Scientist: What is the target, and where does the binder sit?

Colleague: It is a bacterial CARD domain-containing protein, possibly just one domain of it. The binder, a nanobody, sits on a helical surface where leucines and valines lie among polar and charged residues. Every effect on binding described here, like every structure, is predicted by computation rather than measured.

Scientist: The target sequence is: MASIRRLKKDINYLTDEIVQHGLLINLLYQDVEDKVKDILETALEDRKELMQRVCAKKQTKGVYKQIRKDLIEKVDSSFEKLAELTK

The starting nanobody is: QVQLQESGGGLVQAGGSLRLSCTVSGRTSRNSAMGWFRQAAGKGREFVAAMSTSGGTKYHTDSVKGRFTISKDSAKNTMYLQMNSLKPEDTAVYYCAHADLYIGGLSINFDGNWGQGTQVTVSS

Numbering is sequential along each chain, with no antibody scheme. How do they meet?

Colleague: The binder's CDR1 and CDR2 loops gather around target Gln20 and Leu24, and its framework touches target Leu28. CDR3 spans the target from Val19 and Leu23 to Leu40 and Leu44.

Scientist: Take the binder replacements Ser32 to Val and Leu101 to Met. Ser32 in CDR1 grazes target Gln20 and Leu23, while Leu101 in CDR3 rests on target Val19 and Leu23. What happens?

Colleague: Computed binding goes down sharply, so the start remains the running best. The variant cannot be placed reliably on the target, leaving no contacts to explain the loss.

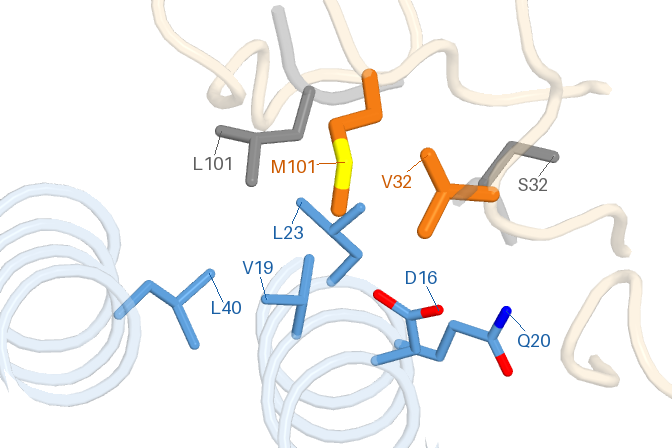
Binder Leu101 to Met and Ser32 to Val near target Val19, Gln20 and Leu23, with old side chains gray, new ones orange and target residues blue. Only one of the repeated predictions is pictured each time, with dashes for its possible hydrogen bonds; the description keeps to bonds found in a majority of the models.

Scientist: What about Gly55 to Arg with Leu101 to Ala? Gly55 in CDR2 has no lasting contact, and Leu101 still lies against target Val19 and Leu23.

Colleague: This variant is predicted to bind much more tightly and becomes the running best. Arg55 lies against target Tyr13 and forms a salt bridge with Glu17. Ala101 keeps target Leu23, while binder Ile103 takes up target Val19 and binder Leu106 gains target Leu44 and Glu45. Both the charge pairing and a resettled CDR3 may contribute.

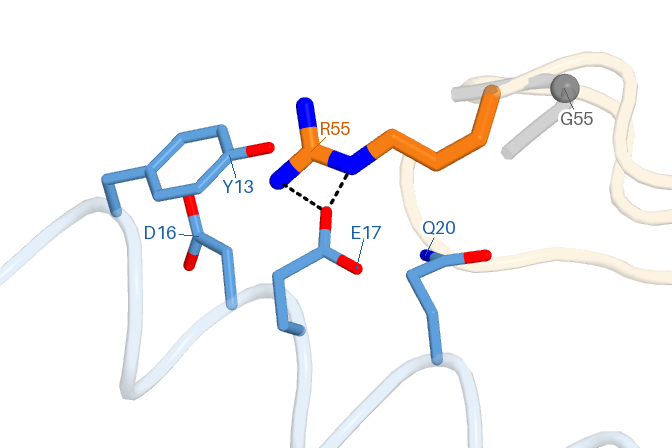
Binder Gly55 to Arg beside target Tyr13, Asp16, Glu17 and Gln20.

Scientist: Next come Ser54 to Asp and Gly105 to Ser. Ser54 in CDR2 hydrogen-bonds to target Gln20, and Gly105 in CDR3 brushes target Leu44.

Colleague: Computed binding goes down. Asp54 touches target Gln20 without that bond, Ser105 makes only glancing contact, and binder Asn31 loses target Val19. A negative charge may be unwelcome near the target's Asp16 and Glu17, though losing glycine's flexibility could also matter.

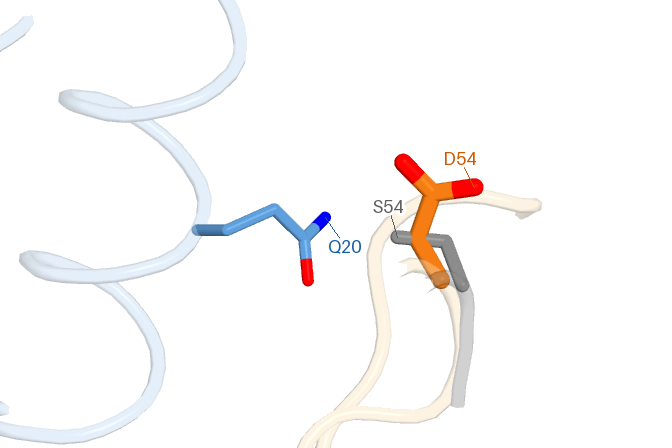
Binder Ser54 to Asp beside target Gln20.

Scientist: And Ile108 to Tyr with Phe110 to Arg, in CDR3? Ile108 touches target Leu40 and makes backbone hydrogen bonds to Lys37 and Glu41. Phe110 nestles among target Leu23, Asn26, Glu33, Val36, Lys37 and Leu40.

Colleague: The variant is predicted to bind far more weakly. Tyr108 loses the backbone bonds and occupies much of the phenylalanine's former patch, while Arg110 bonds to the target backbone at Asn26 and Tyr29. The loop seems to rearrange, perhaps because a charge suits that greasy patch poorly.

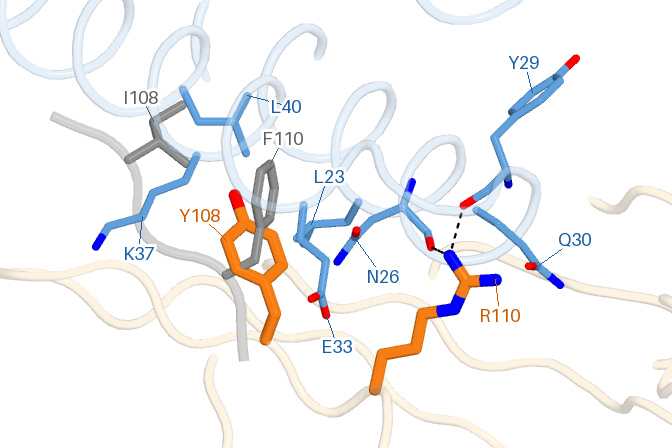
Binder Ile108 to Tyr and Phe110 to Arg near target Leu23, Asn26, Tyr29 and Lys37, with the old binder laid onto the new pose.

Scientist: Also in CDR3, consider Ala99 to Asn and Leu106 to Thr. Ala99 contacts target Leu27, and Leu106 lies along target Leu44, Glu45 and Lys48.

Colleague: Computed binding goes up, and both replacements join the running best. Asn99 contacts target Leu23 instead, and Thr106 keeps the leucine's neighbors. A small, partly polar side chain may suit that charged edge, but its effect cannot be separated from Asn99's.

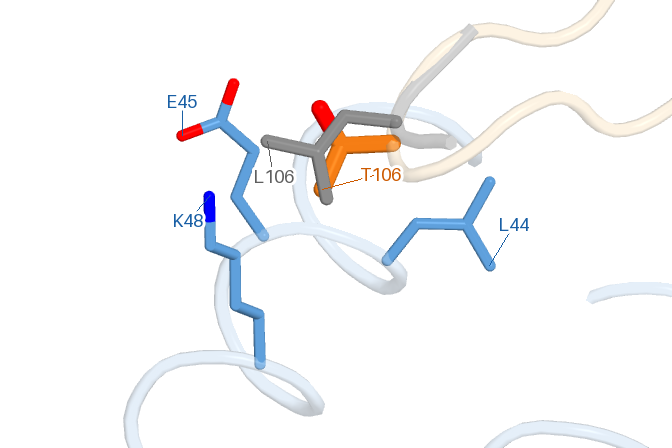
Binder Leu106 to Thr beside target Leu44, Glu45 and Lys48.

Scientist: What of Ile108 to His with Phe110 to Arg? The isoleucine holds target Lys37, Leu40 and Glu41, and the phenylalanine covers the patch around target Val36.

Colleague: Computed binding goes down steeply, and no trustworthy pose emerges. Arg110 is again a suspect, though both times position 108 changes with it.

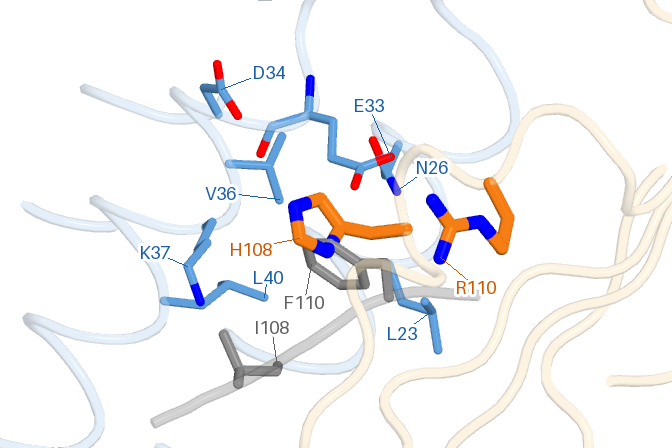
Binder Ile108 to His and Phe110 to Arg, laid onto the earlier design's pose near target Val36, Lys37 and Leu40.

Scientist: How about Ala97 to Thr and Thr106 to Tyr? Ala97, at the base of CDR3, hardly reaches target Leu27, while Thr106 meets target Leu44, Glu45 and Lys48.

Colleague: That pair is predicted to bind much more weakly. Thr97 settles against target Leu27 and Tyr106 keeps the same partners. However, binder Ile108 trades packing against target Lys37 for Leu44, and binder Phe110 loses target Leu40, so the added bulk may displace the loop.

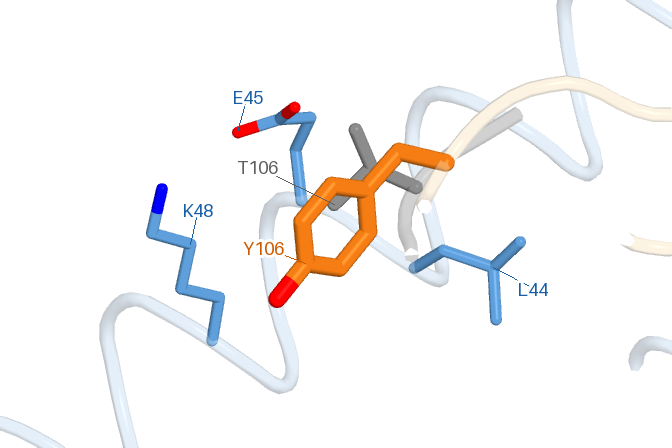
Binder Thr106 to Tyr beside target Leu44, Glu45 and Lys48.

Scientist: Suppose the replacements are Asn31 to Gly and Thr106 to Asn. Asn31 in CDR1 hydrogen-bonds to target Gln20, and Thr106 has those same neighbors.

Colleague: Computed binding goes down a long way. Gly31 loses that bond, and Asn106 bonds to target Glu45 but leaves Lys48. Binder Ser52 and Asn99 gain hydrogen bonds too, apparently without making up for what is lost.

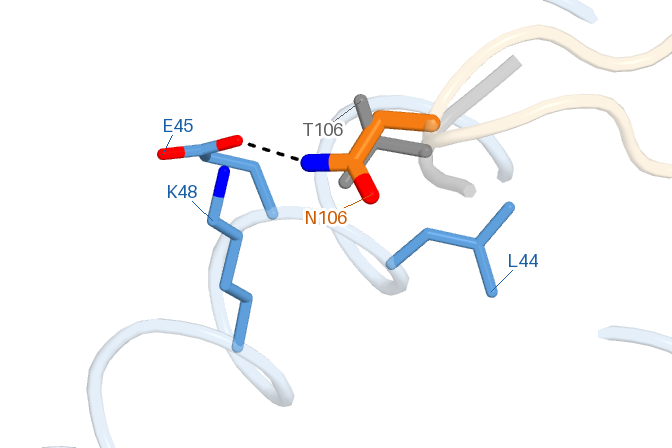
Binder Thr106 to Asn beside target Leu44, Glu45 and Lys48.

Scientist: And Met51 to Ala with Gly105 to Pro? Met51 in CDR2 skims target Leu24, as Gly105 does target Leu44.

Colleague: The variant is predicted to bind far more weakly. Both new residues stay marginal to the interface, but binder Thr106 loses target Leu44. Proline may restrict the loop's turn, or alanine may remove support within the nanobody.

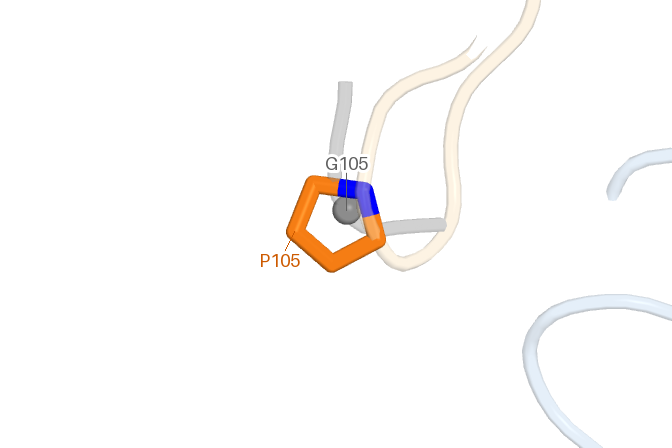
Binder Gly105 to Pro, with no target residue close enough to be drawn.

Scientist: What follows from Ser107 to Lys and Asp111 to Tyr in CDR3? Ser107 lightly touches target Glu41 and Leu44, and Asp111 has no regular partner on the target.

Colleague: Computed binding goes down heavily. Without a dependable pose, the contacts offer no explanation.

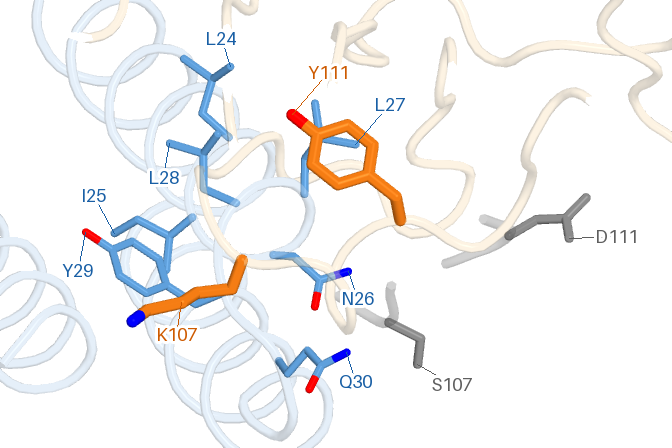
Binder Ser107 to Lys and Asp111 to Tyr, laid onto the earlier design's pose, with target Leu24 through Gln30.

Scientist: Now Asn99 to Ser and Phe110 to Val. Asn99 touches target Leu23, and Phe110's broad footprint includes target Val36 and Leu40.

Colleague: This one is predicted to bind much more weakly. Ser99 adds target Leu27 and a hydrogen bond to Asn26, but Val110 misses target Val36 and Leu40. Binder Asn31 and Ile108 also lose their bonds to target Gln20 and Lys37, respectively. Valine may be too short for this patch.

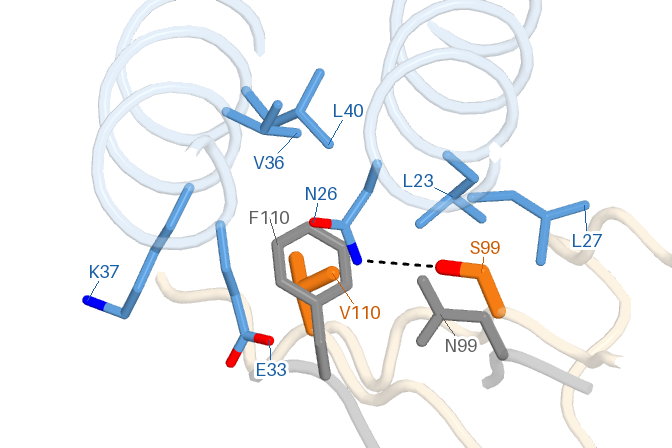
Binder Phe110 to Val and Asn99 to Ser near target Leu23, Asn26, Val36 and Leu40.

Scientist: What if Asn99 to Ser comes with Ile108 to Val? Asn99 starts on target Leu23, and Ile108 on target Lys37, Leu40 and Glu41.

Colleague: Computed binding goes up, making this the running best. Ser99 bonds to target Asn26 and touches Leu27. Val108 preserves the backbone bonds to target Lys37 and Glu41 and still meets Leu40. Since Ser99 is acceptable here, Val110 is the likelier cause of the previous loss.

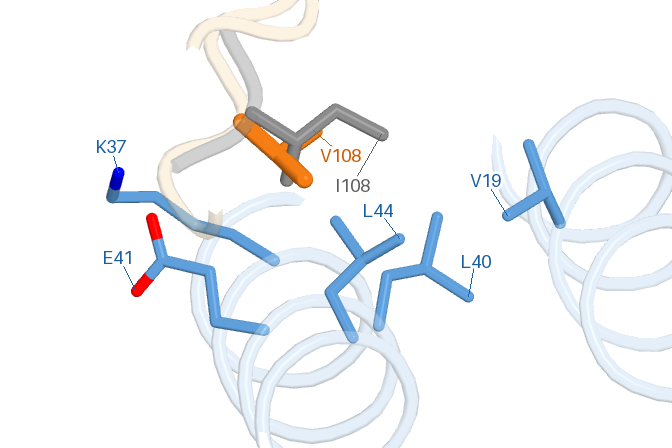
Binder Ile108 to Val near target Lys37, Leu40, Glu41 and Leu44.

Scientist: Consider Gly35 to Phe and Tyr59 to His. Gly35 in CDR1 just reaches target Leu27, and Tyr59 in CDR2 leans on target Leu24.

Colleague: Computed binding goes down sharply, with no convincing placement on the target. A large ring may not fit where glycine sits, but that is conjecture, and His59 could contribute.

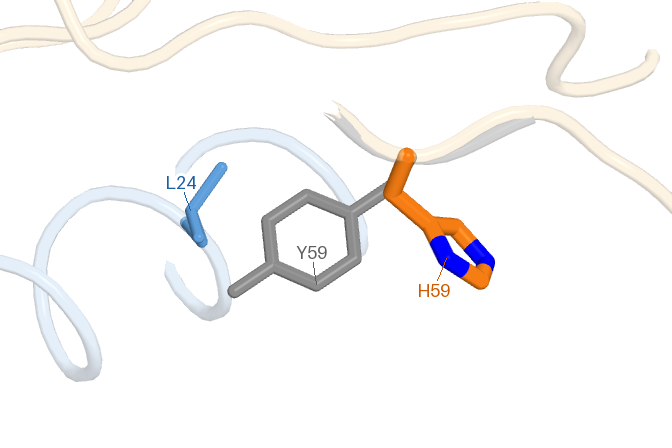
Binder Tyr59 to His, laid onto the earlier design's pose beside target Leu24.

Scientist: And Ser52 to Leu with Phe110 to Leu? Ser52 in CDR2 now hydrogen-bonds to target Gln20, and Phe110 still stretches between target Leu23 and Lys37.

Colleague: The variant is predicted to bind more tightly, and both replacements carry forward. Leu52 rests against target Gln20. Leu110 keeps only target Glu33, Val36 and Lys37, but binder Ala33 gains target Leu27, and binder Ser99 bonds to the backbone of target Leu23. Leucine at 110 may retain enough reach while letting its neighbors settle closer, though Leu52 could equally be responsible.

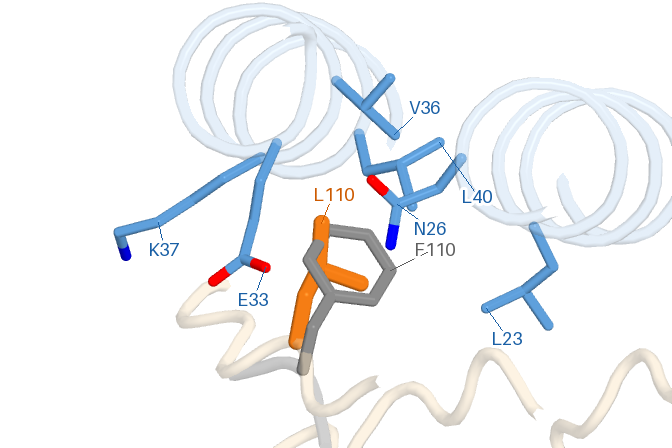
Binder Phe110 to Leu near target Leu23, Glu33, Val36 and Lys37.

Scientist: How do Tyr59 to Trp and Ala97 to Lys fare? Tyr59 sits on target Leu24, and Ala97 grazes target Leu27.

Colleague: Computed binding is essentially unchanged, so the running best stands. Trp59 keeps target Leu24, and Lys97 touches target Leu27 and bonds to its backbone. Losses elsewhere, including binder Arg55's contact with target Tyr13, may offset that gain.

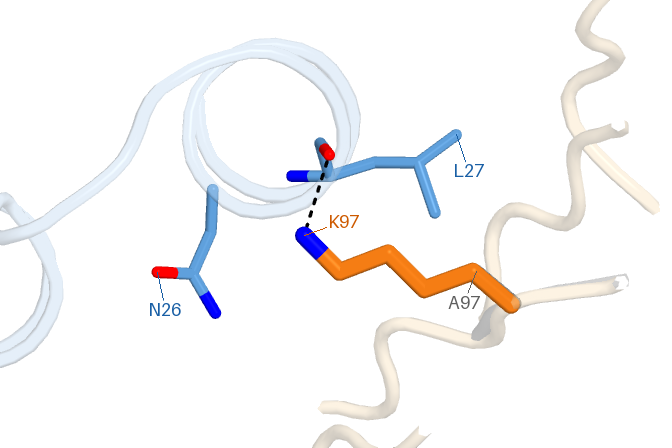
Binder Ala97 to Lys beside target Asn26 and Leu27.

Scientist: What about Leu52 to Ser with Asp100 to Glu? Leu52 lies against target Gln20, and Asp100 in CDR3 brushes target Leu23.

Colleague: That variant is predicted to bind far more weakly. Ser52 scarcely meets target Gln20, Glu100 remains peripheral, and binder Thr106 loses a hydrogen bond to target Glu45. The leucine's packing may matter, or Glu100 may disturb CDR3.

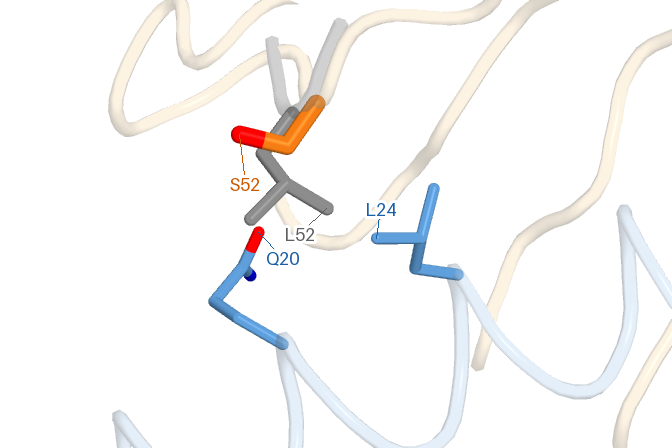
Binder Leu52 to Ser beside target Gln20 and Leu24.

Scientist: Take Ser54 to Arg and Asn109 to Lys. Ser54 bonds to target Gln20, while Asn109 in CDR3 makes no persistent contact.

Colleague: Computed binding stays about level, and neither replacement is kept. Arg54 forms a salt bridge with target Asp16, Lys109 stays free, and binder Val108 loses its backbone bond to target Lys37. The new pairing may merely balance the lost bonds.

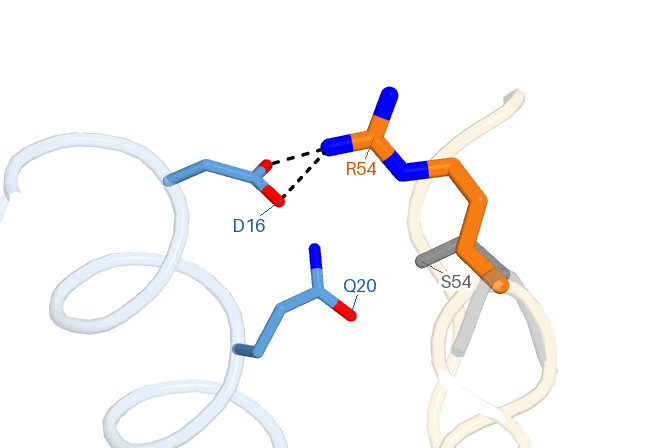
Binder Ser54 to Arg beside target Asp16 and Gln20.

Scientist: And Leu52 to Asp with Thr106 to Ser? Leu52 covers target Gln20, while Thr106 touches target Leu44 and Lys48 and bonds to Glu45.

Colleague: Computed binding goes down. Asp52 hardly contacts target Gln20, and Ser106 keeps the bond to target Glu45 but loses Lys48. Both replacements remove nonpolar surface, which plausibly loosens the fit.

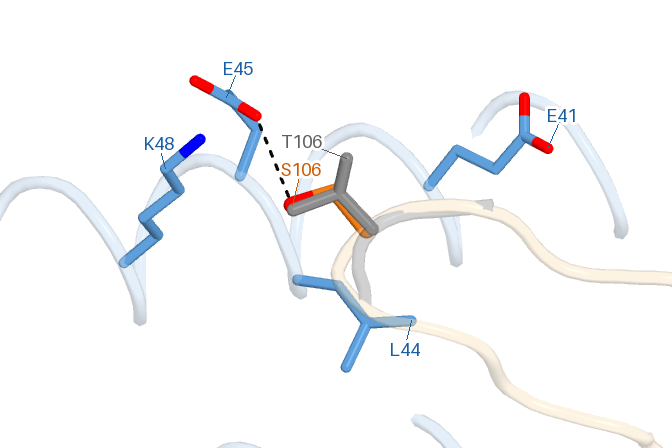
Binder Thr106 to Ser near target Glu41, Leu44, Glu45 and Lys48.

Scientist: Which design is best overall?

Colleague: The one carrying Leu52, Arg55, Ser99, Ala101, Thr106, Val108 and Leu110. It has a confidently modelled interface and is predicted to bind much more tightly than the start. Its sequence is: QVQLQESGGGLVQAGGSLRLSCTVSGRTSRNSAMGWFRQAAGKGREFVAAMLTSRGTKYHTDSVKGRFTISKDSAKNTMYLQMNSLKPEDTAVYYCAHSDAYIGGTSVNLDGNWGQGTQVTVSS

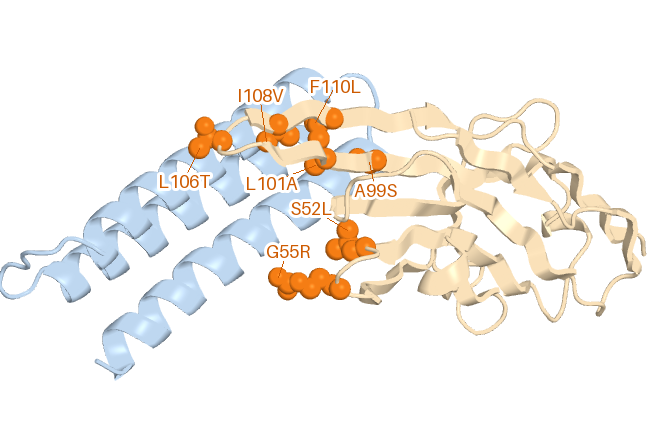
The whole final complex, with the target pale blue, the binder pale orange and side chains that differ from the start as orange spheres.

Scientist: So what does this target want from a binder?

Colleague: The replacements come in pairs, so individual preferences are inferences. The predictions favor arginine at binder position 55, facing target Tyr13, Asp16 and Glu17. Around target Gln20, they favor leucine at binder position 52, flanked by hydrogen-bonding Asn31 and Ser54. The binder's Ala33, Phe37, Phe47 and Tyr59 cover the target's leucines at 23, 24, 27 and 28.

In CDR3, they favor small residues at 99 and 101, threonine at 106, a compact branched residue at 108 with its backbone bonds intact, and a hydrophobic side chain at 110 long enough to reach target Val36. They weigh against variants with aspartate at binder position 52 or 54, arginine or valine at 110, rings at 106 or 108, or replacements for Gly35 and Gly105.